The target was the copper homeostasis protein CutC from an unclassified Mesoplasma, possibly a single domain of it, and the binder was a nanobody. No lab measurement was made: every structure and every outcome below was a computed prediction.

Target sequence: MKLEVIATSIVDVKAISQSQADRIEYCHTMVDGGLTPKIKEVKQALLLPDHQPINVMIRPNAKSFAYSWLAYQRMKWSVYQFAKTDVNGFVLGILKKGSNEVDEKRLKKLVKIAQKQSKELVFHRAIDQVPSYSQALDTLKSLGFKTILTTGGHQAITKNFTTLDQLQKMHKVIVMAGGGVNQDNAKEVSLHVDELHVGSSVRVNGWDSSIDIEKINQIKKLIEKG

Starting nanobody: QVQLQESGGGVVGPGGSLRLACAFSGRTSSIKLMAWFRQTPGEERDFVAAIFSEGGITSYGDFVEGRFTITRDNAKNTVNLQMNFLKPEDTADYYCAAVVDLDRPDKVDYWGQGTQVTVSS

Here is the predicted structure of the unmutated complex.
Amino acid sequence: MKLEVIATSIVDVKAISQSQADRIEYCHTMVDGGLTPKIKEVKQALLLPDHQPINVMIRPNAKSFAYSWLAYQRMKWSVYQFAKTDVNGFVLGILKKGSNEVDEKRLKKLVKIAQKQSKELVFHRAIDQVPSYSQALDTLKSLGFKTILTTGGHQAITKNFTTLDQLQKMHKVIVMAGGGVNQDNAKEVSLHVDELHVGSSVRVNGWDSSIDIEKINQIKKLIEKG
Amino acid sequence: QVQLQESGGGVVGPGGSLRLACAFSGRTSSIKLMAWFRQTPGEERDFVAAIFSEGGITSYGDFVEGRFTITRDNAKNTVNLQMNFLKPEDTADYYCAAVVDLDRPDKVDYWGQGTQVTVSS
């Protein structure tokens, strides 16, 4: 099973490259829940030897997934600029104001830019705000999204296993579990999803601390069980 | 500083065409995004079209429905809006806008003075 780890710096990418993690999600900072990183930093990280595939967060602000006109233009610019680099793909999500349905029209424009350069697409945890997972996954599959990042609902992840099982059984997209995944629950969560995504739980002591390679490897060992 | 001046507004019948131009001057090499907005009395400014400084990337408001085309001529420091198949609903003041810093996506840095478009029978 694949394990994705959040990086917020070049130092993090270097540490993760020495671990058993399979993929990196690169964010600017987690103080605001993960924002678009600076392209210069990501380009430098891409030069590191033996780094895992890097997906870039495309999220201009933390206030809403129903973006203003300018925030949406910034997303388009970011996708365009990053698509010219060796990043593996993008992590993004746009919802319609009011209904919280997936904003297919706005997403279609971003998808076209990314697909021109064969970049993978992940719909992030905004998926947990949609009125219907089934309708959202239909839309995302038709747009060409590969993966969703989900907690399976509004509760702690270990209370959402029925929903996670239902999402996985739809076979429309890869279901990656994120939000509250740690050493204590990773094995159990892995039974209900396709991939795992971890953040602060694999750091020495919270988001302000460095990556702990052994914590990454411990989780990977738990989920690779034969 | 950046200065924006719109031109090309006027009166036209339904189904007609107009070409708006926005001349920009000053420190123009810093401009990342140029846009057109429109405003009817008593309403907020509506997004019409935008074009980035590179990549040929454009964006249009839903009401445009393929009728308008935005182009940018960096040699002449102009952004143009070709408006075809005009409807009475397109009657508005049209404003040119410039964004210098895309890292602050909630702020238009410069506005033009506006040019009036009237579509009347």
């Amino acid at each position: 099973m694949k394990l994705e780890v959040i990086a917020t710096s070049i130092v993090d990418v270097k540490a993760i490259s020495q671990s058993q993690a399979d993929r990196i999600e690169y964010c600017h900072t987690m103080v605001d829940g993960g924002l678009t990183p600076k392209i210069k930093e990501v380009k430098q990280a891409l030069l590191l030897p033996d780094h895992q595939p890097i997906n870039v967060m495309i999220r201009p602000n933390a206030k809403s997934f129903a973006y203003s006109w300018l925030a949406y233009q910034r997303m388009k610019w970011s996708v365009y600029q990053f698509a010219k680099t060796d990043v593996n793909g993008f992590v993004l999500g746009i919802l319609k104001k009011g209904s919280n349905e997936v904003d297919e029209k706005r997403l279609k424009k971003l998808v076209k830019i990314a697909q021109k350069q064969s970049k993978e697409l992940v719909f992030h945890r905004a998926i947990d705000q949609v009125p219907s997972y089934s309708q959202a996954l239909d839309t995302l599959k038709s747009l060409g999204f590969k993966t969703i990042l989900t907690t399976g609902g509004h509760q702690a992840i270990t209370k959402n296993f029925t929903t996670l099982d239902q999402l996985q059984k739809m076979h429309k997209v890869i279901v990656m579990a994120g939000g509250g995944v740690n050493q204590d629950n990773a094995k159990e969560v892995s039974l209900h999803v396709d991939e795992l995504h971890v953040g602060s739980s694999v750091r020495v002591n919270g988001w302000d601390s460095s990556i702990d390679i052994e914590k990454i490897n411990q989780i990977k060992k738990l989920i690779e069980k034969g | 500083q950046v200065q924006l001046q719109e031109s090309g507004g006027g009166v036209v019948g339904p189904g007609g065409s107009l070409r708006l131009a926005c001349a920009f001057s000053g420190r123009t090499s810093s401009i990342k995004l140029m846009a057109w907005f429109r405003q009817t009395p008593g309403e907020e400014r509506d997004f019409v079209a935008a074009i980035f400084s590179e990549g040929g990337i454009t964006s249009y408001g839903d009401f445009v429905e393929g009728r308008f085309t935005i182009t940018r001529d960096n040699a002449k420091n102009t952004v143009n809006l070709q408006m075809n198949f005009l409807k009475p609903e397109d009657t508005a003041d049209y404003y040119c806008a410039a964004v210098v810093d895309l890292d602050r996506p909630d702020k238009v840095d410069y506005w033009g003075q506006g040019t009036q478009v009237t579509v009347s029978s």

Residues are numbered sequentially along each chain, not by an antibody scheme. The starting design sat against a helical surface of CutC. Its CDR1 residues L33 and A35 and framework residues F37 and F47 gathered around target W69, with L33 also reaching target Q73. In CDR2, F52 lay against target Q73, K76 and W77, and I57 against target Y80. Binder E54 rested on target W77 and Y80 and formed a salt bridge with target K84.

Binder S59 and the backbone of T58 hydrogen-bonded to target K76, and framework D62 paired with target K105. In CDR3, L102 and D103 made backbone hydrogen bonds to target R74, and L102 also covered target W77. Each new design was built on, and compared with, the best so far, called the incumbent.

## Design 1: P105S

The CDR3 mutation P105S scored above the starting design. Proline had only grazed target L70 and R74, and serine did the same, so the contacts at this position did not explain the gain. Removing proline's backbone constraint may have let the loop settle more comfortably. This design became the incumbent.

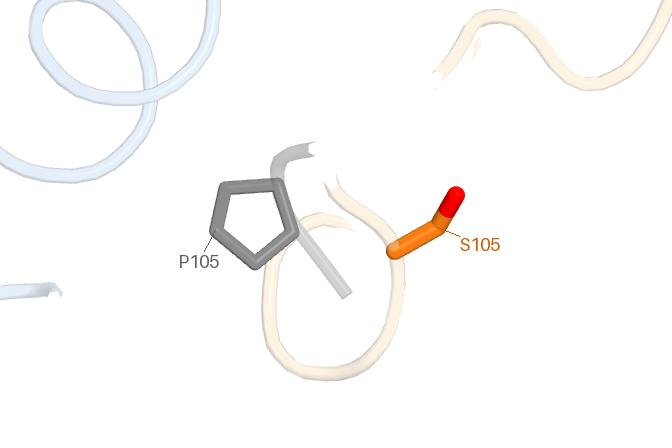
P105S with the old binder laid onto the new pose, in the close-up colours of gray for the old side chain, orange for the new and blue for the target, though here no target residue is near enough to be drawn. Only one of the repeated predictions is pictured each time, with dashes for its possible hydrogen bonds; the description keeps to bonds found in a majority of the models.

## Design 2: L33Y and E54Y

With L33Y in CDR1 and E54Y in CDR2, predicted affinity was far lower, and the nanobody could no longer be placed reliably. In the incumbent, L33 fitted against target W69 and Q73. Binder E54 lay on target W77 and Y80, hydrogen-bonded to Y80 and paired with target K84. Tyrosine added bulk at both positions and removed the charge at 54, but this design could not separate the two effects. Neither mutation was kept.

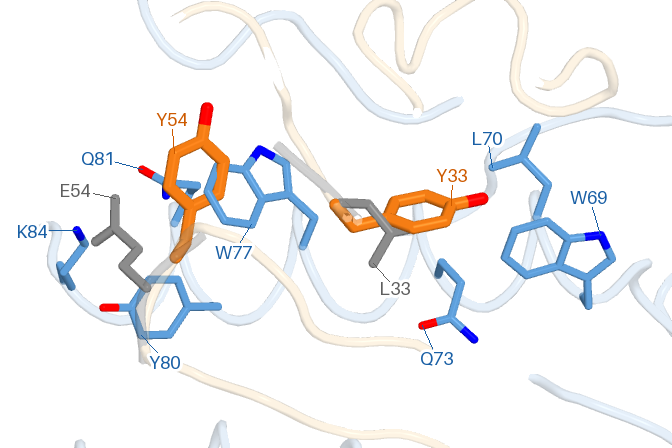
E54Y and L33Y laid onto the earlier design's pose, with target W69, L70, Q73, W77, Y80, Q81 and K84.

## Design 3: L33Y

L33Y on its own also scored far below the incumbent, again without a trustworthy pose. The mutation at 33 was therefore enough to cause a loss like the previous one. Leucine's compact, nonpolar side chain had met target W69 and Q73, and a longer, rigid ring probably did not fit that space. Leucine stayed.

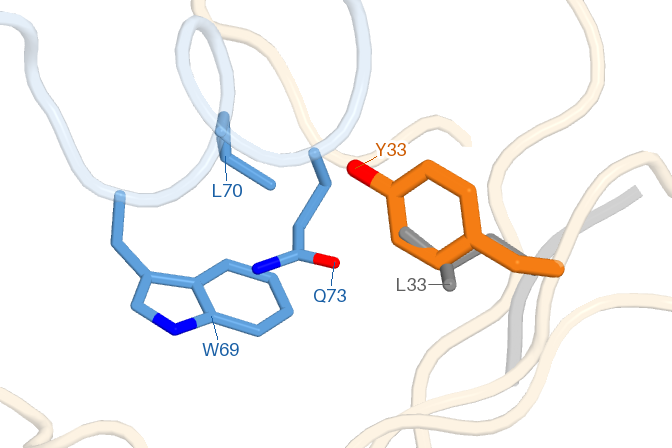
L33Y beside target W69, L70 and Q73.

## Design 4: L33F and G55S

Pairing L33F with the CDR2 mutation G55S greatly reduced predicted binding and left the docking uncertain. Phenylalanine brought a ring, this time without a hydroxyl, to where leucine had met target W69 and Q73. Binder G55 had only brushed target Y80, but glycine can adopt loop conformations that are awkward for serine. Either change could have been responsible, and both were dropped.

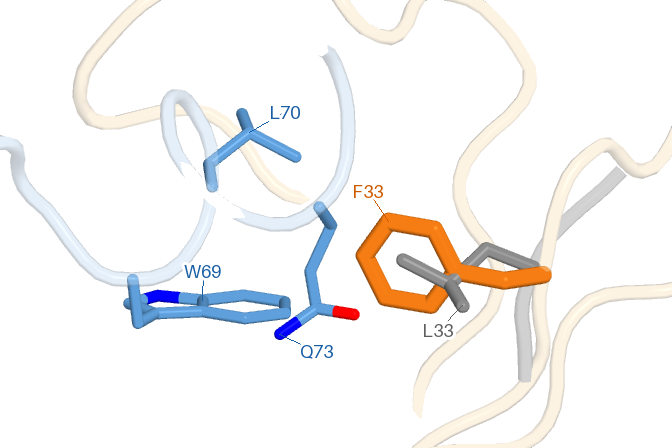
L33F laid onto the earlier design's pose, with target W69, L70 and Q73.

## Design 5: L102E, S105E and V108W

Three CDR3 mutations, L102E, S105E and V108W, together gave a much lower predicted affinity. No convincing complex emerged. Binder L102 had lain against target R74 and W77 while its backbone bonded to R74. Binder S105 had been at the margin of target L70 and R74, and V108 at the margin of target W69.

Glutamates might seem good partners for an arginine, but L102E put a charge where a nonpolar side chain had covered a tryptophan, and V108W added considerable bulk. The loss could not be assigned to one mutation, and the incumbent stood.

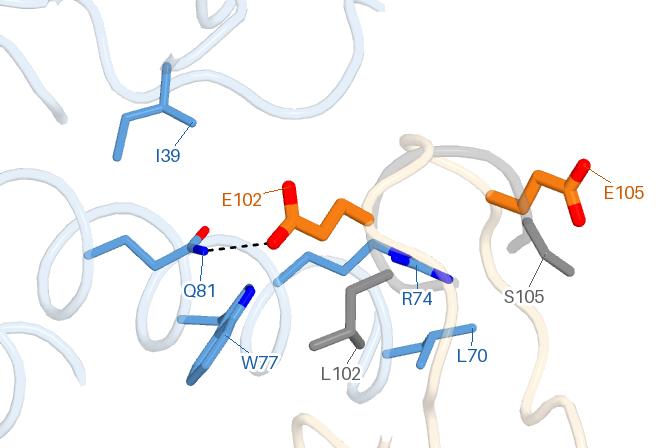
L102E and S105E with target I39, L70, R74, W77 and Q81.

## Design 6: A50W

A50W, in CDR2, scored far below the incumbent. Alanine had made only slight contact with target Q73, and with tryptophan there was no dependable pose. That light contact apparently did not signal room for a large ring, which may have crowded the target or the nanobody's own neighbouring side chains. Alanine was retained.

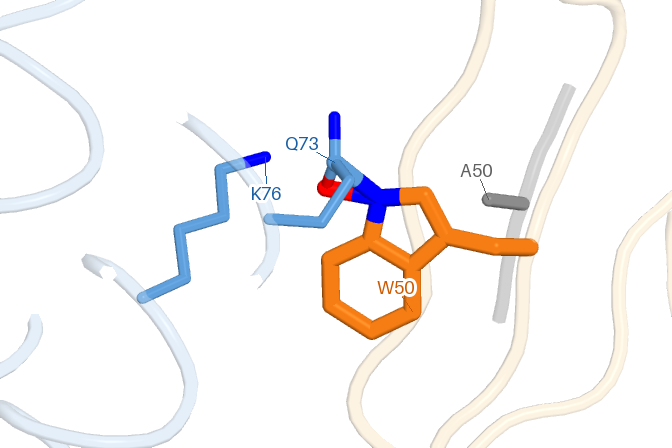
A50W near target Q73 and K76.

## Design 7: S59Y

Predicted binding fell sharply with the CDR2 mutation S59Y, and the binding mode became unclear. The incumbent's serine hydrogen-bonded to both target Q73 and K76. Tyrosine also carries a hydroxyl, but much farther from the backbone, so it probably could not make the same bonds or fit the same gap. The mutation was discarded.

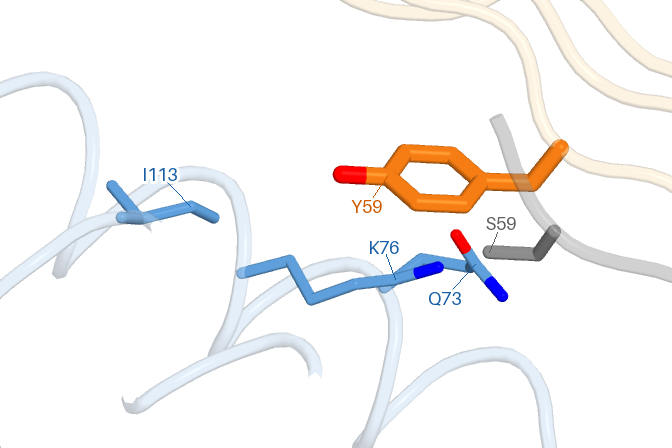
S59Y with target Q73, K76 and I113.

## Design 8: F52Y, G55V and V99F

The design combining F52Y and G55V in CDR2 with V99F in CDR3 had far lower predicted affinity and no well-defined placement. Binder F52 had rested on target Q73, K76 and W77, G55 had skimmed target Y80, and V99 had sat against target L70. All three mutations enlarged a side chain, so crowding was a plausible cause, though none was tested alone. None was carried forward.

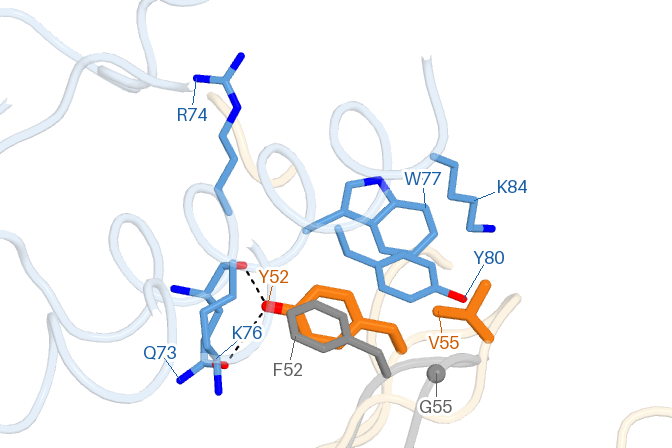
F52Y and G55V with target Q73, R74, K76, W77, Y80 and K84.

## Design 9: E54M

E54M, a single change in CDR2, strongly reduced predicted binding. The nanobody found no settled position on the target. Methionine could in principle lie against target W77 and Y80 as glutamate had, but it could not replace the salt bridge to target K84 or the hydrogen bond to Y80. This suggested that the carboxylate mattered more than extra nonpolar surface, and E54 remained.

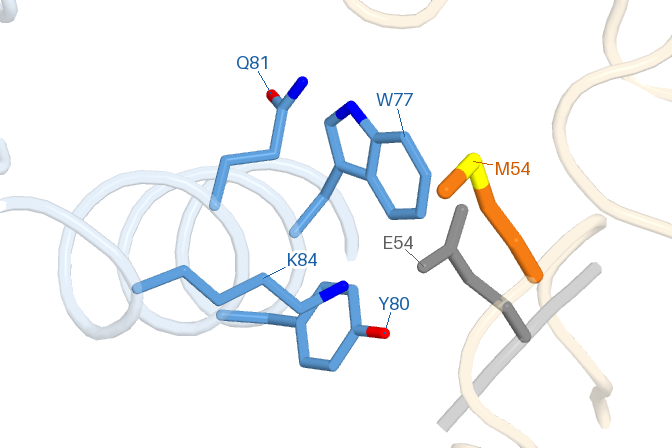
E54M with target W77, Y80, Q81 and K84.

## Design 10: F52I and S53I

The neighbouring CDR2 mutations F52I and S53I scored above the incumbent. Where phenylalanine had touched target Q73, K76 and W77, I52 leaned only on W77. Binder S53 had grazed target W77, whereas I53 made no consistent contact. Elsewhere, binder D103 gained a hydrogen bond to target W77, and E54 lost its bond to target Y80.

A smaller side chain at 52 may have let the loops sit better around that tryptophan, but the contribution of each mutation was unresolved. Both went into the new incumbent.

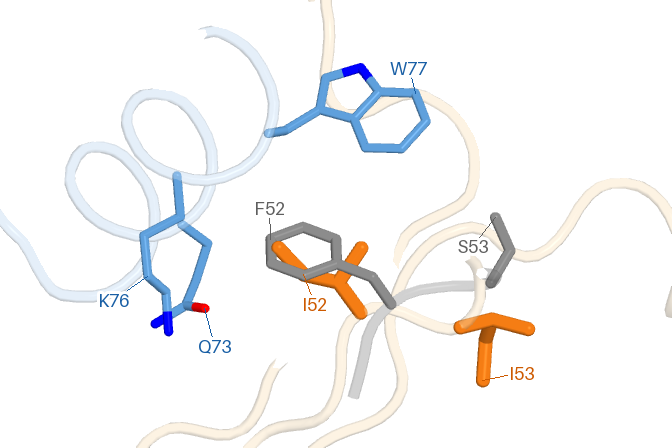
F52I and S53I with target Q73, K76 and W77.

## Design 11: L33F

Made alone on the updated incumbent, L33F gave much lower predicted affinity and no reliable pose. Leucine had still been lying against target W69 and Q73. Tyrosine and phenylalanine had now each caused a large loss as single mutations, which pointed to the size or shape of the ring more than to tyrosine's hydroxyl. L33 was kept.

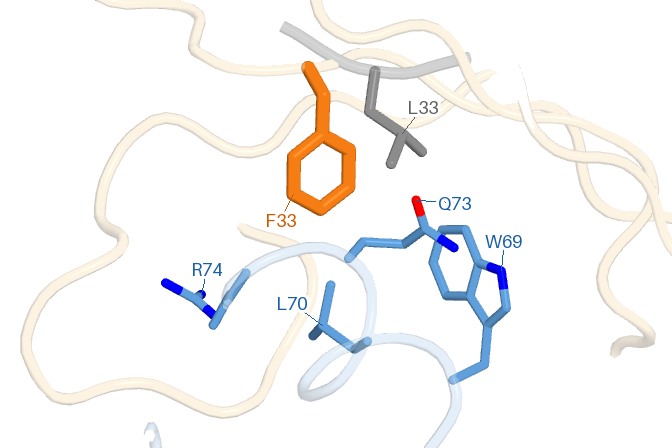
L33F with target W69, L70, Q73 and R74.

## Design 12: L33I and S59N

L33I in CDR1 and S59N in CDR2 together scored far below the incumbent. Although both changes were chemically conservative, the complex could not be modelled with confidence. Isoleucine branches closer to the backbone than leucine and may have fitted target W69 and Q73 less well. Asparagine is longer than serine and may have missed the hydrogen bonds to target Q73 and K76. Either or both could have caused the loss, and neither was adopted.

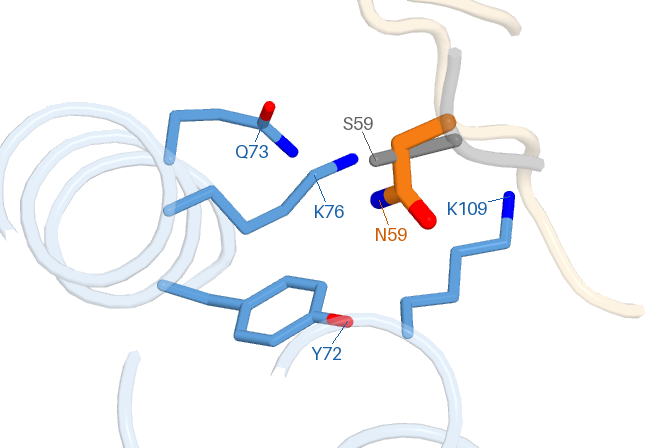
S59N with target Y72, Q73, K76 and K109.

## Design 13: S105Y

With S105Y in CDR3, predicted binding was greatly reduced. A pose was still obtained, and tyrosine, like serine, made only glancing contact with target L70 and R74. The contacts therefore did not account for the drop. Since serine had also scored above proline, the position may favor a small, unconstrained residue for the sake of loop shape. Serine stayed.

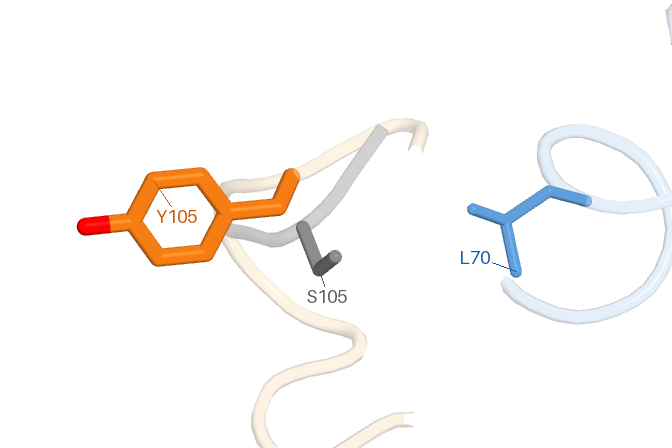
S105Y near target L70.

## Design 14: R104T

Predicted affinity was higher with the CDR3 mutation R104T. The binder's arginine had made no lasting contact with the target, and threonine just reached target R74. So light a touch was unlikely to be the whole explanation. Removing a positive charge near R74, on a surface rich in lysines, may have eased repulsion. This design took over as incumbent.

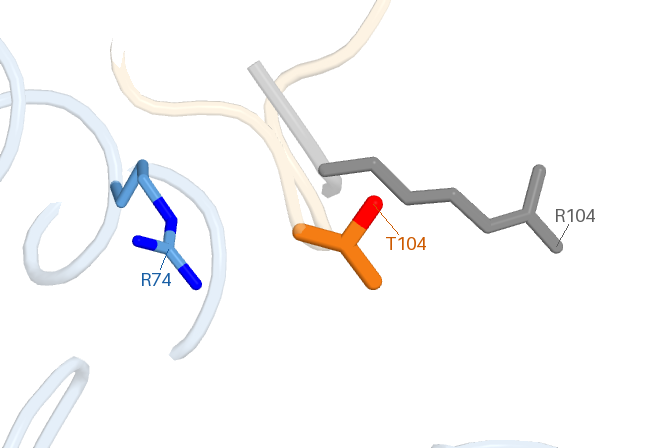
R104T beside target R74.

## Design 15: M34E, I57L and D103V

M34E in CDR1, I57L in CDR2 and D103V in CDR3 jointly improved predicted binding. Binder position 34 had no persistent target contact before or after. L57 kept isoleucine's contacts with target Y80 and I113 but not the one with target K76. V103 retained the backbone hydrogen bond to target R74, which needs no particular side chain, and gave up aspartate's bond to target W77.

Elsewhere, binder E54 gained a hydrogen bond to target Q81 and came away from target W77. Binder A35 lost its contact with target W69, and L102 lost its backbone bond to target R74. This reshuffling offered no clear reason for the gain, and no single mutation could be credited. All three were kept.

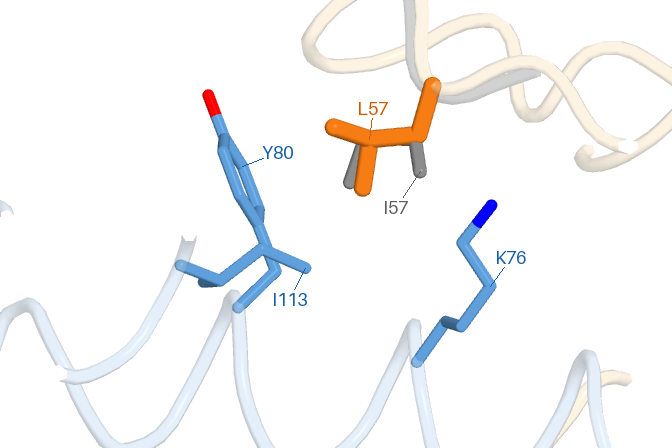
I57L with target K76, Y80 and I113.

## The resulting design

Design 15 was the best overall. It carried M34E, F52I, S53I, I57L, D103V, R104T and P105S, scored far above the starting design, and had a confidently predicted interface.

Final nanobody: QVQLQESGGGVVGPGGSLRLACAFSGRTSSIKLEAWFRQTPGEERDFVAAIIIEGGLTSYGDFVEGRFTITRDNAKNTVNLQMNFLKPEDTADYYCAAVVDLVTSDKVDYWGQGTQVTVSS

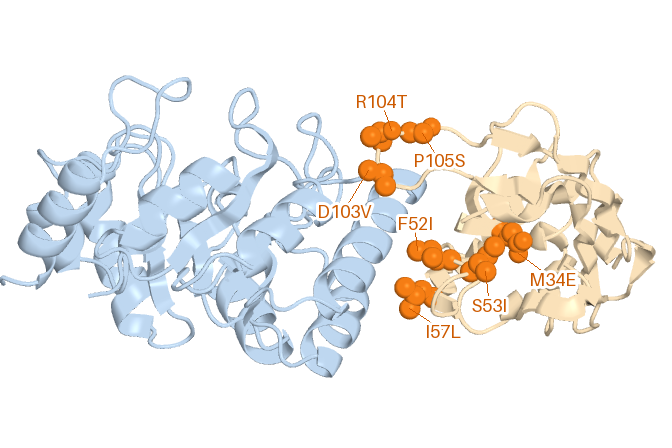
The whole final complex, with the target pale blue, the binder pale orange and the side chains that differ from the start as orange spheres.

## What the predictions favored

The predictions favored nonpolar cover for the target's exposed aromatic residues. Binder L33, F37, F47 and V108 surrounded target W69, with V99 on neighbouring target L70. Binder I52, L102 and the side chain of K32 met target W77, and L57 lay on target Y80 and I113.

Around these, the favored polar partners were a glutamate at 54 for target K84 and Q81, and a serine at 59 for target Q73 and K76. Binder D62 paired with target K105, and the backbones of T58 and V103 bonded to target K76 and R74. In CDR3, threonine was preferred to arginine at 104, and serine to proline or tyrosine at 105.

The clearest thing to avoid was added bulk: aromatic rings introduced singly at binder positions 33, 50, 59 and 105 each sharply lowered predicted affinity. Replacing the acid at 54 with methionine did the same. The predictions favored modest, closely fitting side chains that left the polar pairings in place.